# Designing a minibinder against a Geofilum sensor of ECF-type sigma factor

The target is a sensor of ECF-type sigma factor from Geofilum, possibly just one domain of it.

Target sequence: MNRFITILLLSVLTQLMIAQDDRSKHDKIEQLKAQKVAFLTEKIGLSSADAQIFWPVYNQYAEKKDSLGEARWRERNQLKEDFDQLSAVEKEKSIDKQIQLKWEEEKMEYDYHKKFKKILSIDQVIKLYDAEHEFKMRLIRQIREIKAEHSGDKGHNRTS

Starting binder: DEAEELLEEFLDNYDYGGDEYVALLMSALEEGLTVEEFADELSSSLSSSGDDDNADDIIEELLEIYEALEEEEEEEE

Here is the predicted structure of the unmutated complex.
């Protein structure tokens, strides 16, 4: 009886720990998305009303860009890994698809550039592209600052 | 700076989807995970998010970044 109750409690505790871990990761991702939204909104100089129009379009652009980039990267890696096992027809199909995906990415970027010009002034479009680069550099700096801040607490990690 | 170069290259390849990978990296740094513990975290997180054909390469790249950050700490004295 008590062992059955103990097993049930351990199972519930395990499920709670898994749910906590997943939520913590979700919260961190949402925090990073919020940082990007706030940074770009400020750098572009978006009013609250303009931000409501811009962000759905930007998010759609970003998802499509990443999807095409990931598809092209995956196709390249799969050809590299399987090269000796693929037929000439399969190799041709793979490289043709890689080139087509590259062209589709460039076309998609140009199409969204036209959409951004309909929502933003040209000065704001330029600031958008500059801010995207700056945010990437800011993320790199933030990662290195996290490491530097925790290095003092990590001195004991070298004792083993 | 090897860590900065690896980070920049990684972020160039994963513009939108990189938020998940960056979050995992930042969490590992904040928690003080060893390289081995981070490898376990990455394998668990990327496997549960779907069967990604690129998962092993992504894990290797993130581990290279993590190792480079650890080496910078030791060089700094």
């Amino acid at each position: 009886m008590n062992r059955f109750i103990t097993i049930l409690l351990l199972s519930v505790l395990t499920q709670l720990m898994i749910a906590q871990d997943d939520r913590s990761k979700h919260d961190k991702i949402e925090q990073l998305k919020a940082q990007k939204v706030a940074f770009l909104t400020e750098k572009i100089g978006l009013s609250s009303a303009d931000a409501q129009i811009f962000w759905p379009v930007y998010n759609q652009y970003a998802e499509k860009k990443d999807s095409l980039g990931e598809a092209r990267w995956r196709e390249r890696n799969q050809l590299k890994e399987d090269f000796d096992q693929l037929s000439a027809v399969e190799k041709e199909k793979s490289i043709d698809k890689q080139i087509q995906l590259k062209w589709e990415e460039e076309k998609m970027e140009y199409d969204y550039h036209k959409k951004f010009k309909k929502i933003l002034s040209i000065d704001q479009v330029i600031k958008l592209y500059d801010a995207e680069h700056e945010f990437k550099m800011r993320l790199i700096r933030q990662i290195r600052e996290i490491k530097a801040e925790h290095s003092g607490d990590k001195g004991h990690n070298r004792t083993s | 700076d090897e860590a900065e170069e690896l980070l920049e290259e990684f972020l160039d390849n994963y513009d939108y989807g990189g938020d998940e990978y960056v979050a995992l990296l930042m969490s590992a740094l904040e928690e003080g995970l060893t390289v081995e513990e981070f490898a376990d975290e990455l394998s668990s997180s990327l496997s549960s998010s779907g069967d990604d054909d690129n998962a092993d390469d992504i894990i290797e790249e993130l581990l290279e970044i993590y190792e480079a950050l650890e080496e910078e700490e030791e060089e700094e004295e």

All structures and outcomes here are computed rather than measured, so read every effect on binding as a prediction.

## Round 1: E30I and E72T

What happens when two binder glutamates lose their charge?

Prediction: The variant is less likely to bind, by the model. In the starting design, E30 pairs with target K28 and rests against target I146 and H150, while E72 pairs with target R144. Neither replacement can form a salt bridge, and the model finds no reliable placement for the variant. The starting design remains the incumbent.

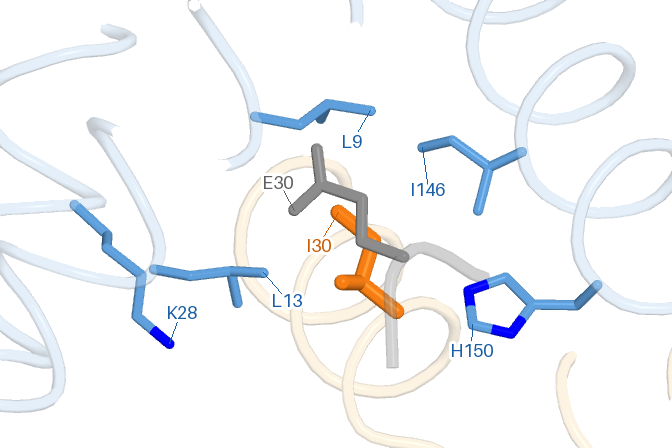
Binder E30I near target K28, I146 and H150, with the old side chain gray, the new one orange and target residues blue. Dashes in these pictures mark polar contacts in a single prediction; the text follows the consensus of the predictions, so the two can differ.

## Round 2: D15H, L25F, E61D and E73Q

How do these four substitutions fare together?

Prediction: They come out behind. Binder D15 and E73 originally pair with target K65 and K147, binder L25 sits against target I143, and binder E61 grazes target W73. Giving up two acids that face lysines is a plausible cost, but the variant has no dependable modeled complex to inspect.

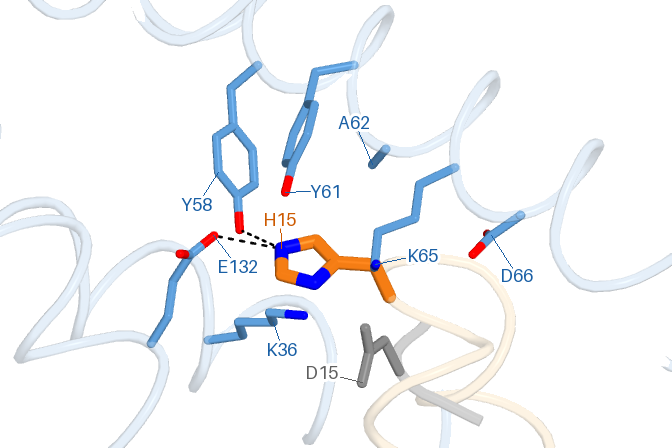
Binder D15H with target K36, K65, D66 and E132.

## Round 3: E8M and E61R

What do a methionine and an arginine do in place of two glutamates?

Prediction: Predicted affinity is higher, and both substitutions enter the incumbent. Binder M8 keeps the contacts with target M137 and I140 and adds target K136. A flexible, nonpolar side chain plausibly suits this greasy patch better than an acid. Binder R61 lies against target W73, which E61 only brushed, although it also nears the like charge of target R76. Either substitution could be responsible.

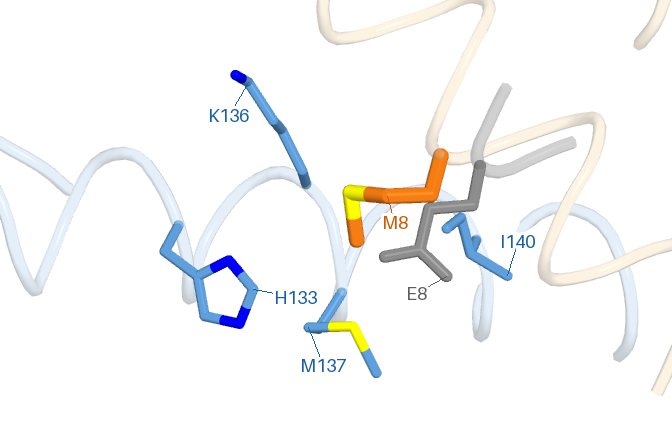
Binder E8M with target H133, K136, M137 and I140.

## Round 4: D12N and E31K

What follows from neutralizing one acid and reversing another?

Prediction: The pair is predicted to be beneficial and is carried forward. Binder N12 hydrogen-bonds to target K136, replacing a salt bridge. Binder position 31 swaps one like-charge neighbor, target D21, for another, target K25. Those changes don't obviously explain the gain, though binder D15 also picks up contacts with target K36 and A62.

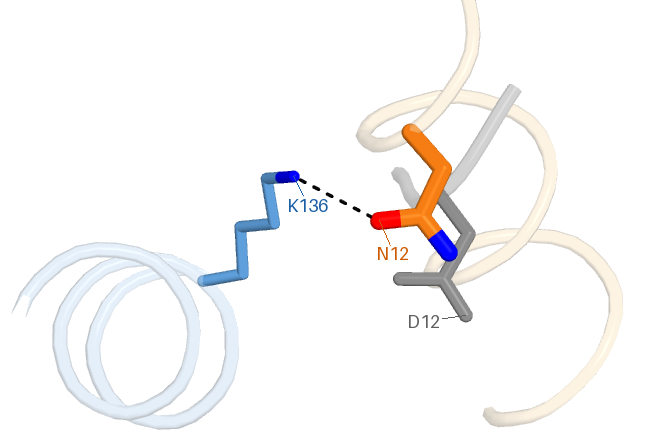
Binder D12N beside target K136.

## Round 5: E30Q and E70R

Can an amide and an arginine stand in for these two glutamates?

Prediction: The variant falls far behind the incumbent. Binder Q30 loses the salt bridge to target K28 and only skims target I146 and E149. Binder R70 gives up the pairing with target K147 and finds no lasting partner. A positive residue is probably a poor match for that lysine, though the two effects can't be separated.

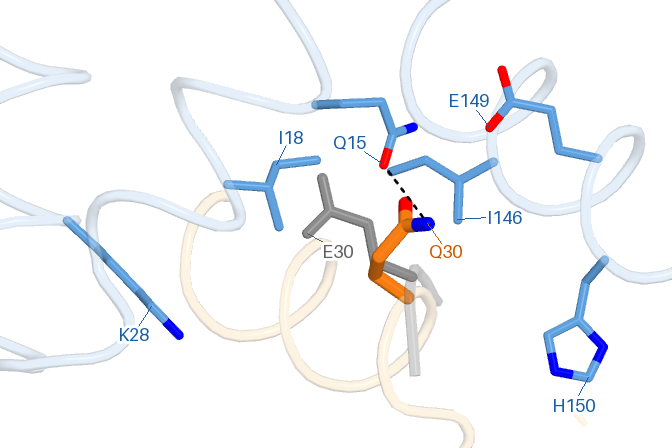
Binder E30Q with target K28, I146, E149 and H150.

## Round 6: N13T and I58V

What do two small, beta-branched side chains change?

Prediction: By the model, this design is more likely to bind, and it becomes the incumbent. Binder N13 only grazed target D66 and G69, whereas T13 settles against target G69 and E70. Glycine leaves room on a helix surface that threonine's methyl group may fill. Binder V58 loses a marginal contact with target E70, and binder E60 gains a hydrogen bond to target N77.

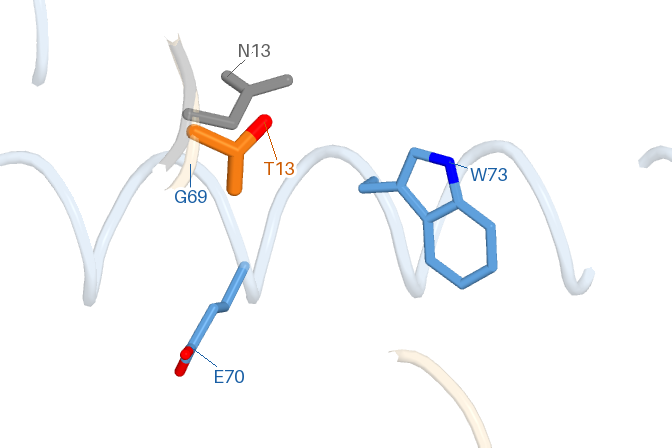
Binder N13T with target G69, E70 and W73.

## Round 7: E20Y and E73K

How does the interface take an aromatic ring and a charge reversal?

Prediction: Predicted affinity is lower. Binder Y20 touches target I29 just as E20 does. Binder K73, however, loses the salt bridge to target K147 and the packing against target S151, and binder E70 also lets go of that lysine. The charge reversal is the likelier cause.

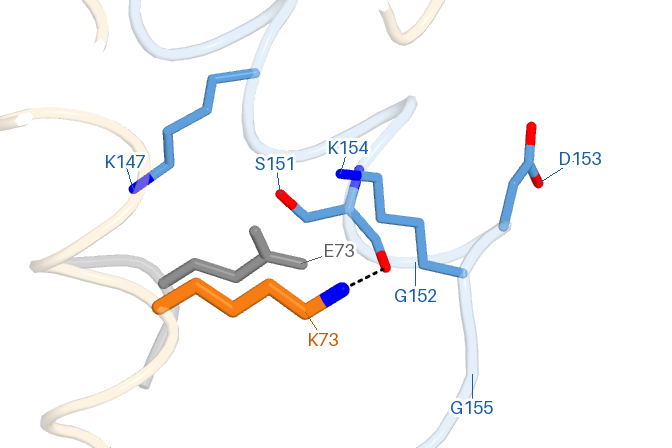
Binder E73K with target K147, S151 and K154.

## Round 8: D1L, L29A, N54Y and E72R

What comes of changing four scattered contact positions?

Prediction: The set is predicted to be strongly deleterious. Binder D1 and E72 both pair with target R144 in the incumbent. L1 drops that contact, and R72 puts a like charge beside the arginine. Binder A29 no longer packs against target K147, though its backbone bonds to target H150. Binder Y54 trades a hydrogen bond to target R74 for packing against target E70 and R74. Stripping R144 of both partners may matter most.

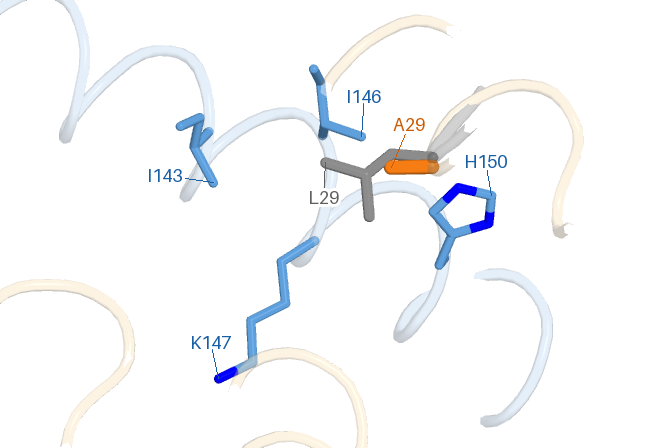
Binder L29A with target I143, I146, K147 and H150.

## Round 9: L24V and D57E

Does it matter if one side chain shrinks by a carbon and another grows by one?

Prediction: The variant is much less likely to bind, by the model. Binder V24 loses leucine's contact with target K25. Binder E57 still lies against target W73 and now hydrogen-bonds to it, but the salt bridge to target R74 disappears. The shorter aspartate may place its charge better, and valine is also a weaker helix former than leucine.

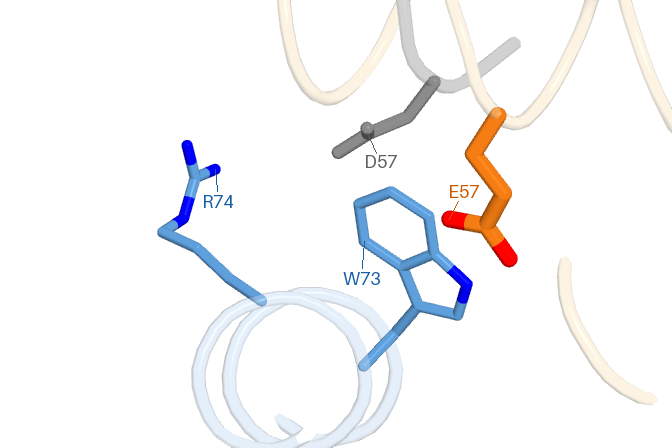
Binder D57E with target W73 and R74.

## Round 10: L7V, E60L, R61K and E73D

What do three conservative swaps and a new leucine add up to?

Prediction: Together they come out far behind. Binder V7 still meets target I140 and I143, K61 still meets target W73, and D73 still pairs with target K147. Binder L60 loses the hydrogen bond to target N77, and binder L11 slips off target I140. Looser packing may contribute, but so many contacts survive that the size of the drop is hard to explain.

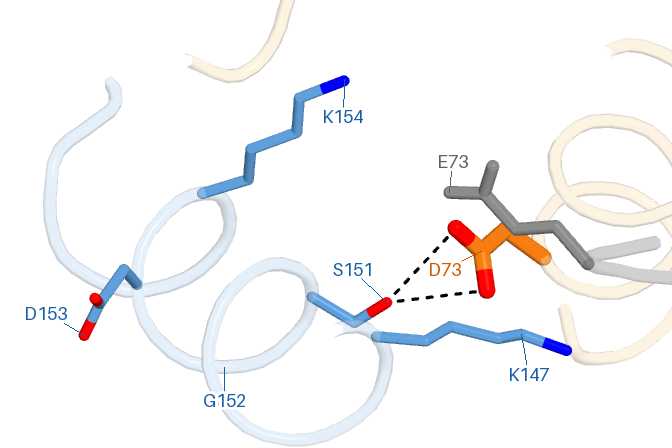
Binder E73D with target K147, S151 and K154.

## Round 11: L24P and E30Q

What do a proline and a glutamine do in the binder's second helix?

Prediction: Predicted affinity is far lower. Binder P24 loses the contact with target K25, and Q30 keeps target I146 but loses H150. Proline lacks the backbone hydrogen that a helix needs, so it may distort this segment. Both replacements of L24 lose the same contact, though neither is tested alone.

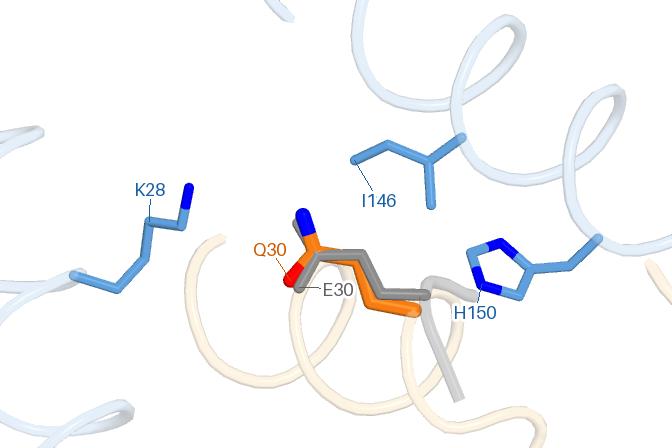
Binder E30Q with target K28, I146 and H150.

## Round 12: E20K and E70D

What happens when one glutamate turns basic and another gets shorter?

Prediction: The pair is predicted to be neutral, and the incumbent stays. Binder K20 rests on target I29, as glutamate and tyrosine do, suggesting that this contact depends little on charge. Binder D70 loses a salt bridge to target K154 but keeps the one to K147, which may be the more useful pairing.

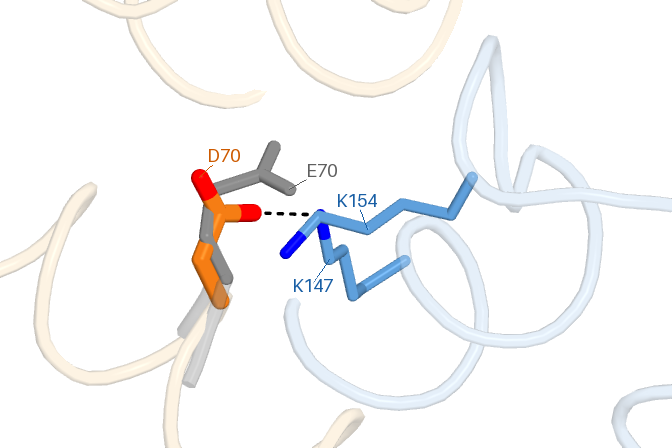
Binder E70D with target K147 and K154.

## Round 13: Y14F, L25R, R61Y and E76D

How does the design respond to this mix of aromatic and charged replacements?

Prediction: It comes out far behind, with no trustworthy docked structure. In the incumbent, binder Y14 contacts target E70, L25 contacts target I143, and R61 contacts target W73, while binder E76 has no stable partner. An arginine in place of a leucine facing a nonpolar residue is one reasonable suspect.

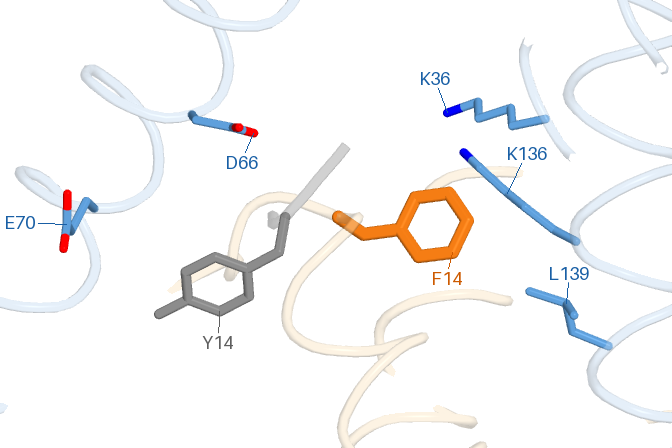
Binder Y14F with target K36, D66, E70 and K136.

## Round 14: L11D, D15N, D19N and L29I

What if one acid is added, two become amides and a leucine becomes isoleucine?

Prediction: The model rates binding as much less likely and cannot place the binder with confidence. Binder L11 normally nestles against target K136, L139 and I140, where a charge would probably be costly to bury. Binder N15 cannot reproduce the salt bridges to target K65 and K136. The effects at binder D19, which contacts target L32 and K33, and at L29, which contacts target K147, are unresolved.

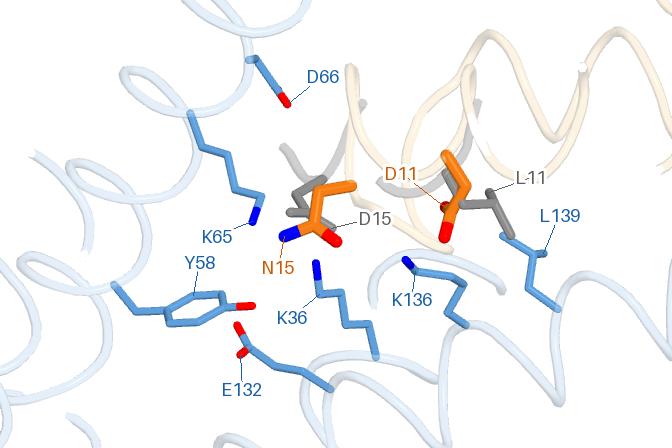
Binder D15N and L11D with target K36, K65, K136 and L139.

## Round 15: R61Q and E76A

What is the effect of neutralizing two charges in the binder's fourth helix?

Prediction: The pair is predicted to be deleterious. Binder Q61 still touches target W73, and position 76 has no consistent contact either way. Arginine may stack better on tryptophan, but the visible losses lie elsewhere: binder T13 leaves target G69 and E70, and N12 loses a backbone bond to target K65.

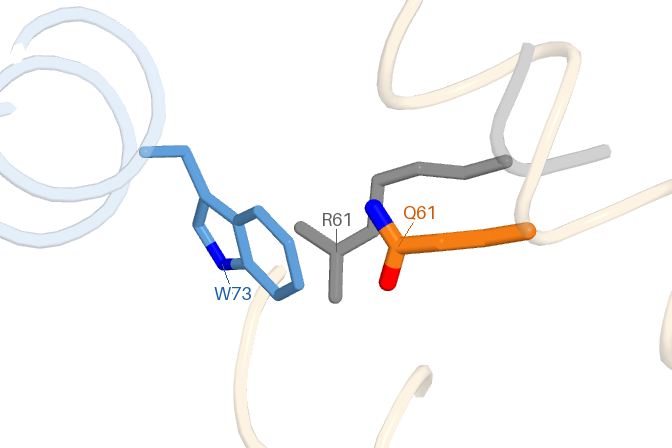
Binder R61Q beside target W73.

## Round 16: E4D, L29I, E30A and E77Q

How do a shorter acid, an isoleucine and two neutralized glutamates combine?

Prediction: They come out ahead and form the new incumbent. Binder D4 trades packing against target I140 for a salt bridge to target R144, as binder D1 loses its own. Binder I29 adds target I146 to its contact with K147. Binder A30 only skims target I146 and H150, and Q77 makes no lasting contact. Evidently position 30 need not be acidic, and L29I is compatible with a gain, so neither point should be judged from the earlier combinations alone.

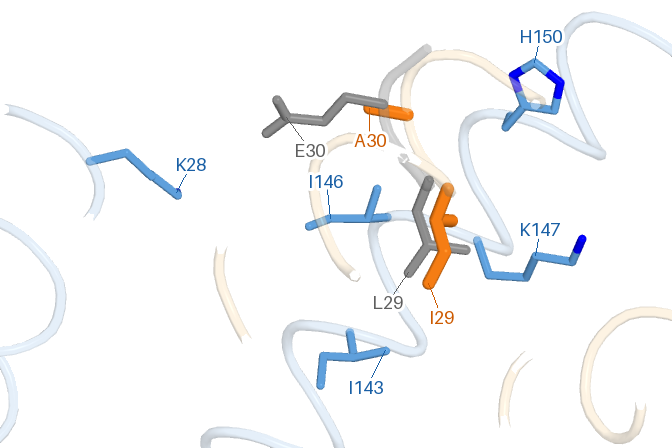
Binder L29I and E30A with target K28, I143, I146, K147 and H150.

## The final design

The round 16 design is the best overall. It carries E4D, E8M, D12N, N13T, L29I, E30A, E31K, I58V, E61R and E77Q. Its modeled interface is confident, and it is far more likely to bind than the starting design, by the model.

Final binder: DEADELLMEFLNTYDYGGDEYVALLMSAIAKGLTVEEFADELSSSLSSSGDDDNADDVIERLLEIYEALEEEEEEEQ

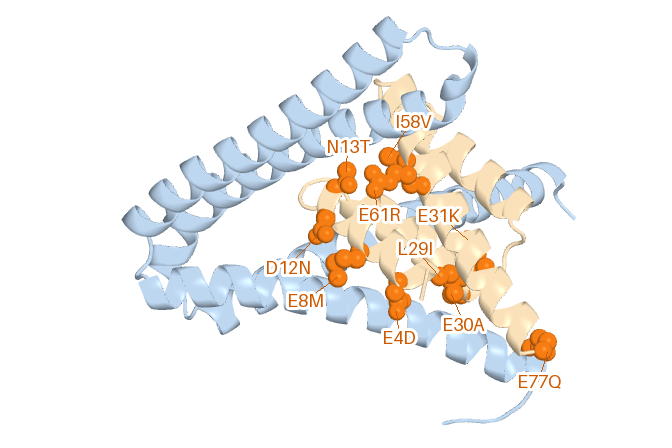
The final complex, with the target pale blue, the binder pale orange and side chains that differ from the start as orange spheres.

## What this target wants

The predictions favor nonpolar side chains at binder positions 7, 8, 11, 22, 26 and 29, covering target L32, L139, I140, I143 and I146. Around that patch they favor acids facing basic residues: binder D4 and E72 at target R144, E70 and E73 at target K147, D15 at target K36 and K136, and D57 at target R74. Binder T13 fits against target G69, and R61 against target W73. Position 20 appears tolerant, and position 30 can be small and neutral.

The predictions disfavor positive charges at binder positions 70, 72 and 73, charged replacements for L11 or L25, and valine or proline in place of L24. Because every round combines substitutions, these preferences are inferences about individual positions.